A minibinder against a Chloroflexota phospholipase D

The binder covers a surface of Chloroflexota phospholipase D made of β-strands, helices and their connecting loops, where charged side chains surround a few aliphatic and aromatic ones. The 75-residue binder meets it with its own strands and loops.

Target sequence: MNKTSVVVTGLAWMGTGIGSIESALEHLFTSAEQEIALTVYALGTNPEQVTRWLEGALSRGLLVRMIINRSEEQPTVTINRLKELASRYPHFQLFSFEGPEKGELHAKVIVTDRKLALVGSSNLSWHGMIANHELALQVEGKAAAEVASALDKLFHSTFCVRIEP

Starting binder: MSEEDFERLEFNLPKGNLIALPYNNNKEIDLFFRPKDPKGGKGRVYTKRVKADKITEELVKEAAKEFIEEVEKLL

Folding the sequences together gives this model.
Amino acid sequence: MNKTSVVVTGLAWMGTGIGSIESALEHLFTSAEQEIALTVYALGTNPEQVTRWLEGALSRGLLVRMIINRSEEQPTVTINRLKELASRYPHFQLFSFEGPEKGELHAKVIVTDRKLALVGSSNLSWHGMIANHELALQVEGKAAAEVASALDKLFHSTFCVRIEP
Amino acid sequence: MSEEDFERLEFNLPKGNLIALPYNNNKEIDLFFRPKDPKGGKGRVYTKRVKADKITEELVKEAAKEFIEEVEKLL
Repeated sequence: MNKTSVVVTGLAWMGTGIGSIESALEHLFTSAEQEIALTVYALGTNPEQVTRWLEGALSRGLLVRMIINRSEEQPTVTINRLKELASRYPHFQLFSFEGPEKGELHAKVIVTDRKLALVGSSNLSWHGMIANHELALQVEGKAAAEVASALDKLFHSTFCVRIEP
Repeated sequence: MSEEDFERLEFNLPKGNLIALPYNNNKEIDLFFRPKDPKGGKGRVYTKRVKADKITEELVKEAAKEFIEEVEKLL
């Protein structure tokens, strides 16, 4: 019932036939039809690729919810670009995880339409998508629905603080 | 989580799809309504935020009905 596949980044896996994380991310953003939910541990200082994917989905009318580990600890330039995007698209909901003092939101998860999810080690940065050696699982069906439900509980929690544009 | 808490409600209605997402311990809810597009394409999503001391499913249904009527005036 559930399908699981491995995707990777890094020269050690080049030529092995294993799919790439960047291609999987592009597929999730472009194939989504209704909604996207994602968690982010770390953002890079060059937000262009991520904002292009997000705006592509938002311009098609998709609901997007994004929660970022402790937004004040992220690059200011990238946070400001995301806030500008949220000001243009009210269906882009942007949040900061402000959990217990030593705990961080370390999950790196994207789920689309509650049906397809990517779970793994990759940050949404050039290093996480291109340069590093990273591995992730793409899951479909019941596992993706369970990921979506776990994210719903995270968004509902008092540790999830809205970022107003 | 109390038995009255909910994290997501979805209504598939003749006029379109509405999703309600509560947060801040059920004191705020975002409503997202995607009207049905008779030409078969994806419709635009409309949004509304509602605040109350405690949001119940009944309050959501009333707010959703009002919100859909507001959106229909724009179409």

Every structure, and every gain, loss or lack of change described here, is a computational estimate rather than a measurement. Each trial mutates the best design so far, initially the starting binder, and is compared with it.

1. N12→K with R34→K comes out ahead in the prediction and is carried forward. Binder position 12 has no lasting target contact in either form. On the third strand, K34 hydrogen-bonds to the backbone of target R60, whereas the arginine bonded to those of Q34 and G61. Binder Y23 also gains a hydrogen bond to target Q93. Neither mutation can be credited alone.

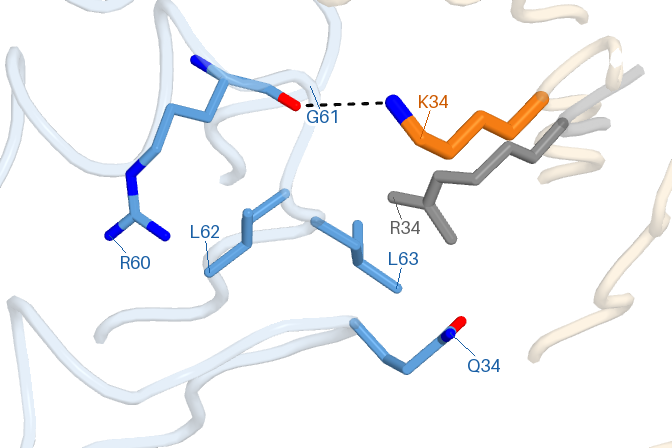
R34→K near target Q34, R60 and G61, with the old side chain gray, the new one orange and target residues blue. Dashes in these pictures mark polar contacts in a single prediction; the text follows the consensus of the predictions, so the two can differ.

2. R8→N, E10→Y, Y23→F and K34→Y together are predicted to be strongly deleterious. No reliable binding arrangement emerges, so the new contacts are unknown. The set removes the groups through which binder R8 paired with target E35, Y23 bonded to target Q93 and K34 bonded to target R60.

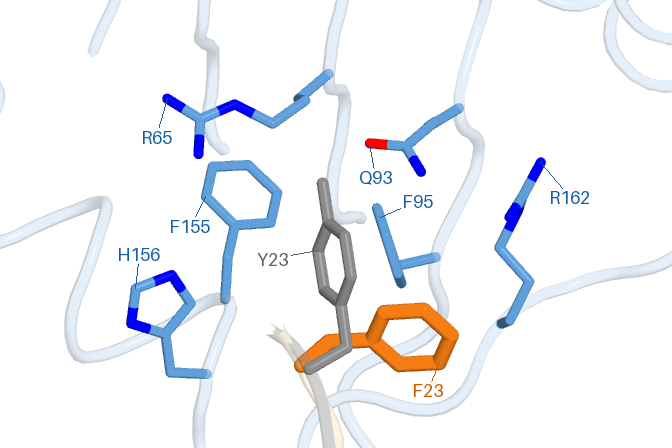
Y23→F among target Q93, F95, F155 and R162.

3. R49→Q makes the design less likely to bind, by the model. On the binder's fourth strand, R49 forms a salt bridge with target E164 while lying against R162. Glutamine loses the bridge and only grazes R162, and binder Y23 and D30 lose their hydrogen bonds to target Q93. These losses apparently outweigh any relief from separating like charges.

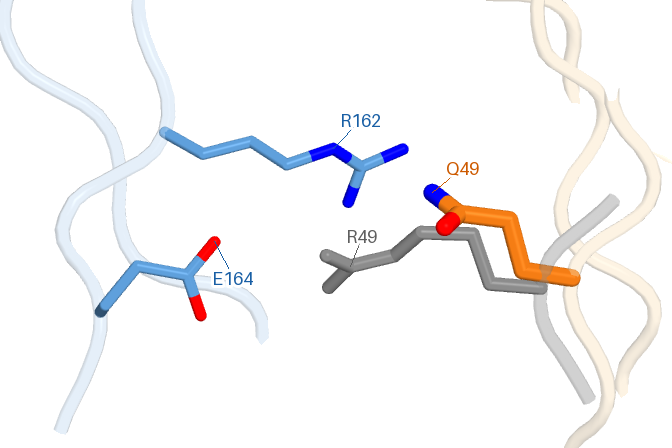
R49→Q beside target R162 and E164.

4. With R8→E, K34→Y, K42→R and R49→H, the design falls far behind in the prediction. The model cannot place it reliably. Glutamate at binder position 8 would face target E35 with a like charge, and histidine, usually uncharged, is a poor partner for target E164. Either could contribute.

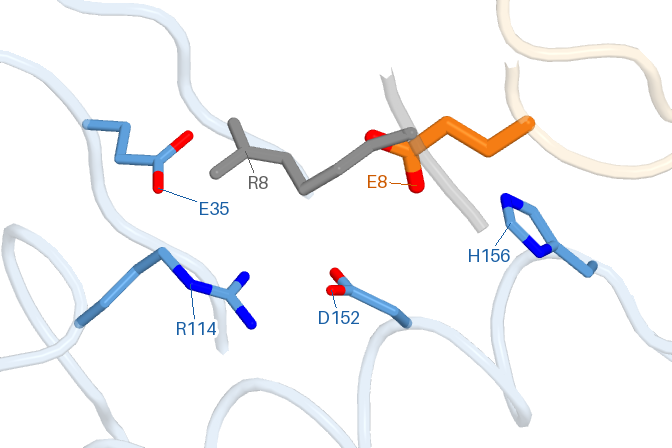
R8→E near target E35 and R114.

5. K42→Q with T47→V is much less likely to bind, by the model, which finds no dependable placement. Binder K42, in a loop, only brushed target R60 and G61, while T47, on the fourth strand, rested against target P90 and H91. Valine resembles threonine in shape, and the contacts do not explain so large a drop.

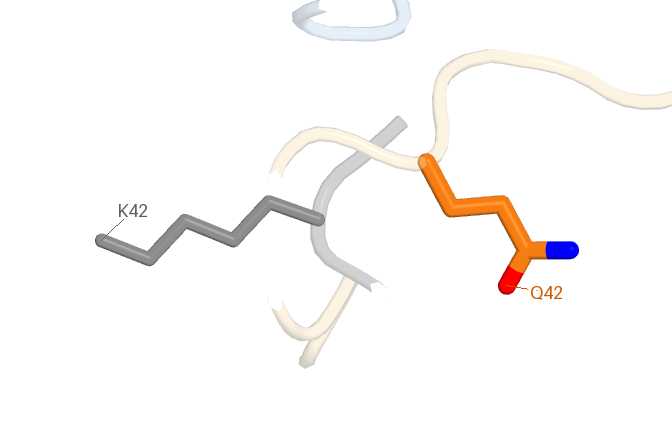
K42→Q laid onto the earlier design's pose, with no target residue close enough to be drawn.

6. F32→Q and R49→K come out far behind in the prediction. Binder F32, on the third strand, lies across target L63, H91 and Q93. Glutamine no longer reaches Q93, and binder Y23 loses its hydrogen bond there. Since K49 keeps the bridge to target E164, losing the broad nonpolar ring is the likelier cause, though it is not tested alone.

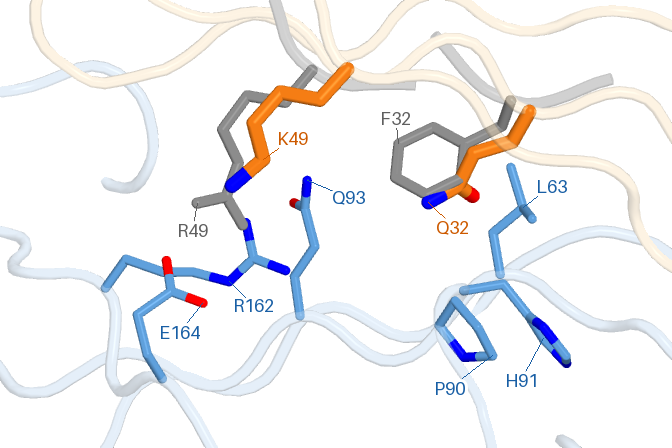
F32→Q and R49→K with target L63, H91, Q93, R162 and E164.

7. Y23→F, N24→V, K34→R and G43→R are predicted to be roughly neutral and are not kept. Binder F23 still touches target F95 and R162 but cannot hydrogen-bond to Q93. V24 trades a backbone hydrogen bond with target H156 for simple contact, R34 bonds to the backbone of target E33, and R43 finds no lasting partner. Gains and losses may cancel.

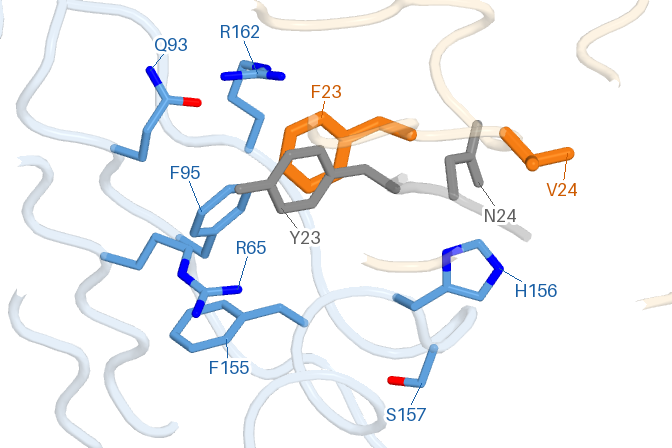
Y23→F and N24→V near target Q93, F95, H156 and R162.

8. The combination of E7→K, Y23→F, N25→S and K34→R is less likely to bind, by the model. Binder E7, in a loop, paired with target K153, which would tend to repel a lysine, and K7 makes no lasting contact. S25 loses a backbone hydrogen bond with target H156, F23 touches only target R162, and R34 again bonds to target E33. The changes at 7 and 25, absent from the neutral trial 7, are the natural suspects.

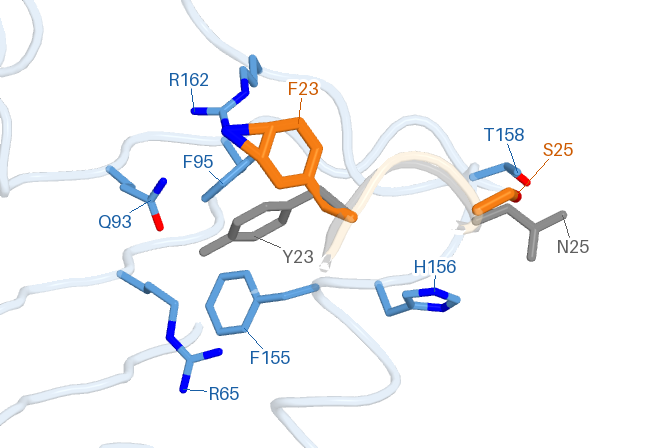
Y23→F and N25→S near target Q93, H156, T158 and R162.

9. P22→A is predicted to be beneficial and joins the best design so far. On the binder's second strand, proline merely rested against target H156, whereas alanine hydrogen-bonds to it through the backbone. Proline lacks a backbone NH, so restoring that donor plausibly explains the gain, even though binder N24 loses its own bond with target H156.

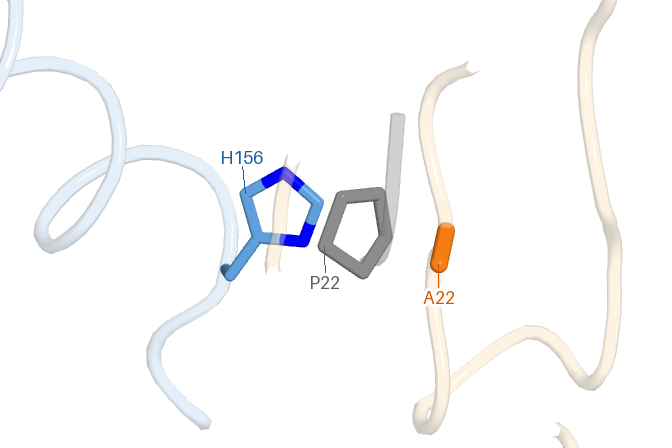
P22→A beside target H156.

10. E7→N, P14→K, N24→V and K34→R make the design more likely to bind, by the model, and all are retained. The restored binder R34 bonds to the backbones of target E33 and R60 and lies against G61, a use of arginine's several donors that may help. N7 gives up the bridge to target K153 but still touches H156, whose backbone now bonds to binder N25. Loop positions 14 and 24 have no lasting target contact before or after. The credit cannot be divided.

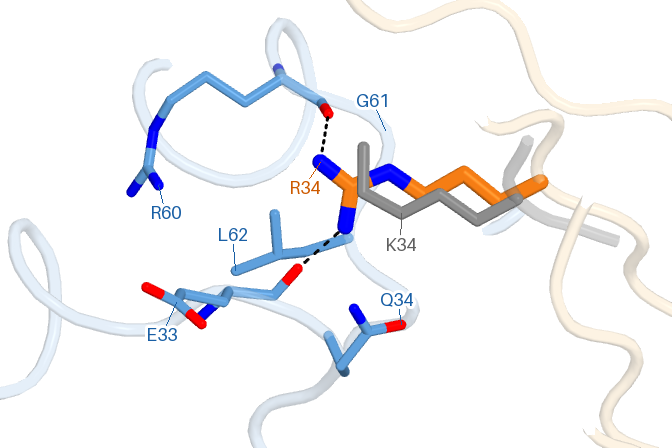
K34→R near target E33, R60 and G61.

11. E4→I with R8→Y comes out behind in the prediction. Binder E4 only skimmed target K153, and isoleucine has no lasting contact. On the first strand, Y8 touches target E35 and R114 but cannot reproduce arginine's salt bridge with E35, probably the greater loss.

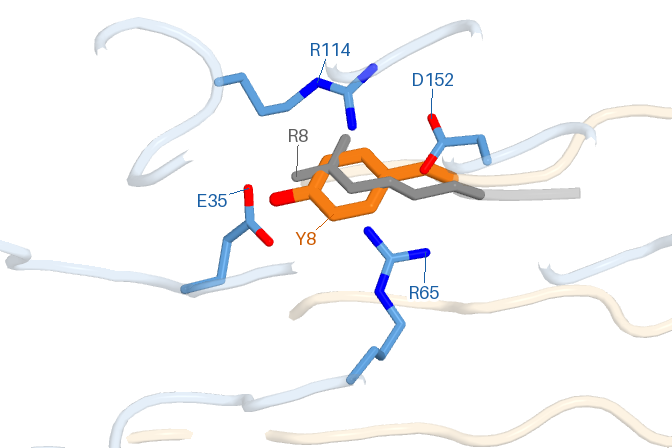
R8→Y among target E35, R65 and R114.

12. Y23→F and V45→P are predicted to be deleterious. Binder Y23 bonded to target Q93 and lay against Q93, F95 and H156, while phenylalanine keeps only F95. In its loop, binder P45 touches target G61 and H91 as valine did. The contacts point to the missing hydroxyl, although proline could also strain the loop.

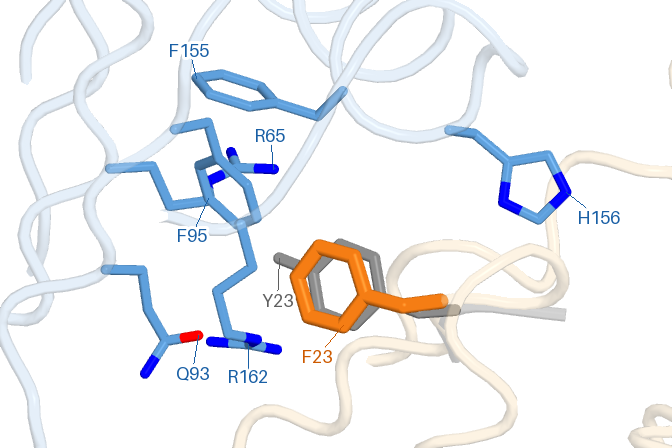
Y23→F near target Q93, F95 and H156.

13. Y23→W leaves the design less likely to bind, by the model. The larger ring spreads over target F95, F155, H156 and R162 but loses the hydrogen bond to Q93, and binder L21 loses touch with target R65. Extra aromatic surface seems not to replace tyrosine's fit and well-placed hydroxyl.

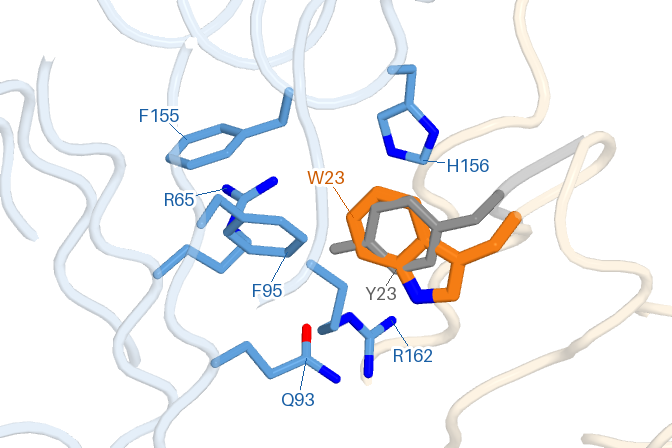
Y23→W among target Q93, F95, F155, H156 and R162.

14. R8→K with L21→A drops far behind in the prediction. Binder K8 preserves the bridge to target E35 but no longer rests on R114. On the second strand, alanine is too short to reach target L63 and R65 as leucine did. With the charge conserved, lost packing is the likely explanation.

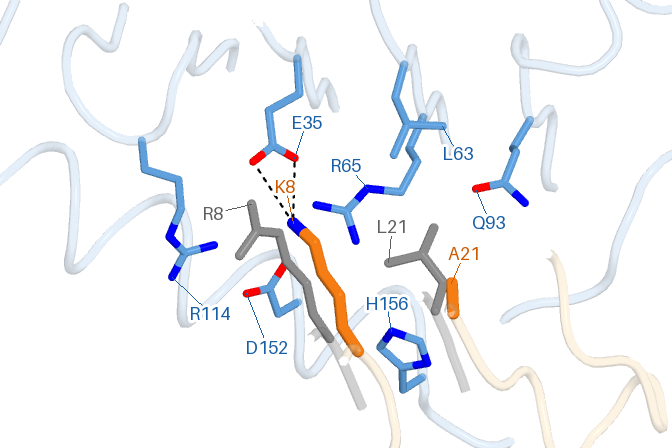
R8→K and L21→A with target E35, L63, R65 and R114.

15. N7→K, L21→I, Y23→F and N25→H are predicted to be highly deleterious. Binder K7 still touches target H156, but I21, branched nearer its backbone than leucine, only grazes target L63 and R65. F23 loses the bond to target Q93, as does binder D30, and H25 exchanges a bond to the backbone of target H156 for contact with T158. These losses may add up.

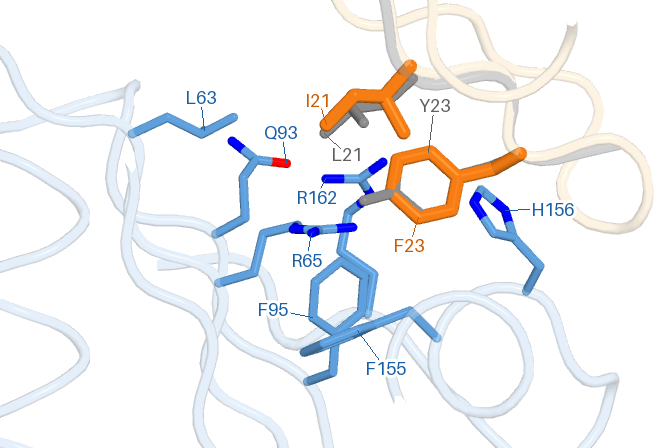
Y23→F and L21→I near target L63, R65, Q93 and F95.

16. R8→Y on its own comes out behind in the prediction. Tyrosine hydrogen-bonds to target E35 and touches R65, R114 and D152, yet this broader contact does not compensate. Arginine's salt bridge appears to be worth more, despite the nearby positive charges of target R65 and R114.

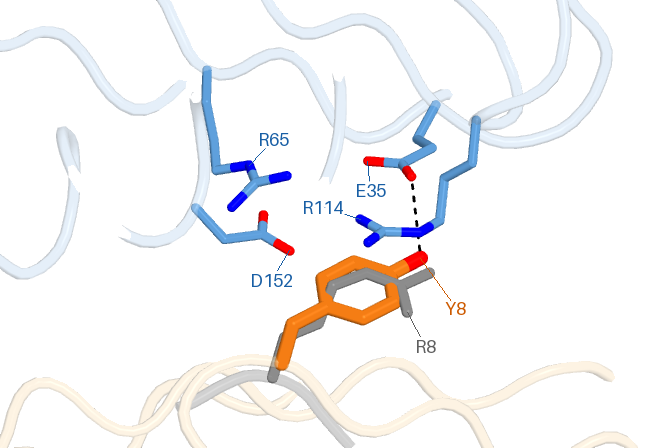
R8→Y with target E35, R65, R114 and D152.

17. L21→K, A22→F, R34→S and V45→R make binding much less likely, by the model, and yield no trustworthy complex. Binder K21 would bring a positive charge toward target L63 and R65, and F22 adds bulk near target H156. S34 is probably too short for arginine's hydrogen bonds, while R45 puts a charge where valine met target G61 and H91. No single cause can be assigned.

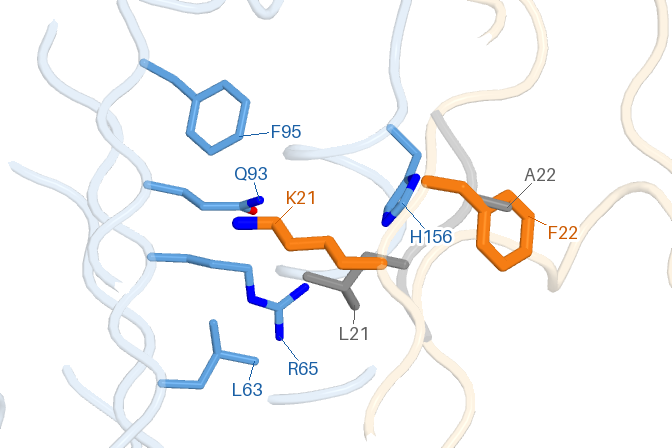
L21→K and A22→F laid onto the earlier design's pose, near target L63, R65 and H156.

18. N7→E, R8→Y, L13→G and Y23→F are predicted to be deleterious. Binder E7 regains its bridge to target K153, but Y8 forfeits the one to target E35, and binder R49 loses its bridge to target E164. F23 lacks the bond to target Q93, and position 13 has no lasting target contact either way. The result is consistent with the cost of R8→Y alone.

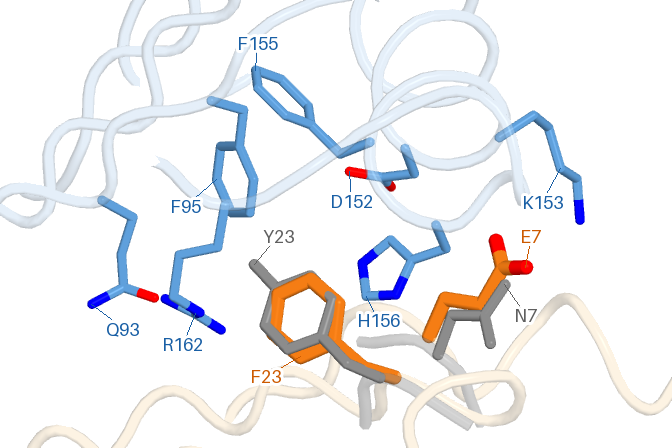
Y23→F and N7→E near target Q93, F95, K153 and H156.

The overall best is the design from trial 10, which differs from the start by E7→N, N12→K, P14→K, P22→A and N24→V. It comes out far ahead of the starting binder in the prediction, with a confidently modelled interface.

Final binder: MSEEDFNRLEFKLKKGNLIALAYVNNKEIDLFFRPKDPKGGKGRVYTKRVKADKITEELVKEAAKEFIEEVEKLL

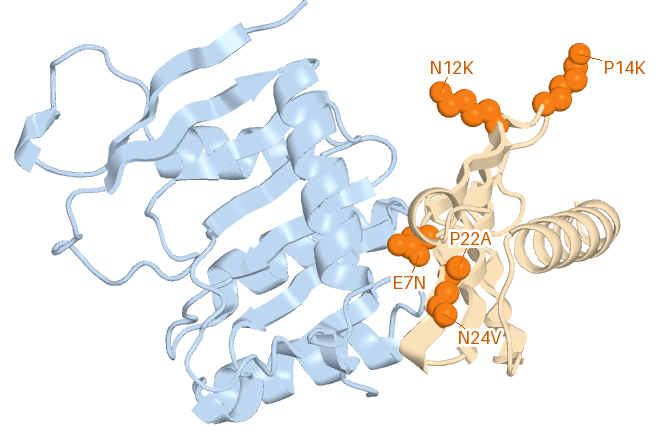
The final complex, with the target pale blue, the binder pale orange and the side chains that differ from the start as orange spheres.

For this target, the predictions favor a nonpolar and aromatic center flanked by salt bridges. Single mutations support binder arginine at 8 for target E35, arginine at 49 for target E164, tyrosine at 23 for target Q93 and F95, and alanine at 22, whose backbone can bond to target H156. Combined mutations suggest, less firmly, keeping binder L21 against target L63 and R65, F32 across target L63, H91 and Q93, and a long hydrogen-bond donor at 34 for the backbone around target R60. Binder N25, D30, V45 and T47 complete the modelled interface, but their individual worth is untested.

The predictions disfavor removing the positive charge at binder positions 8 or 49, proline at 22 and tryptophan at 23. Phenylalanine at 23 is at best part of a neutral set, and every variant that replaces L21 or F32 falls far behind. A larger ring that touches more of this surface is not predicted to make up for a lost salt bridge or hydrogen bond.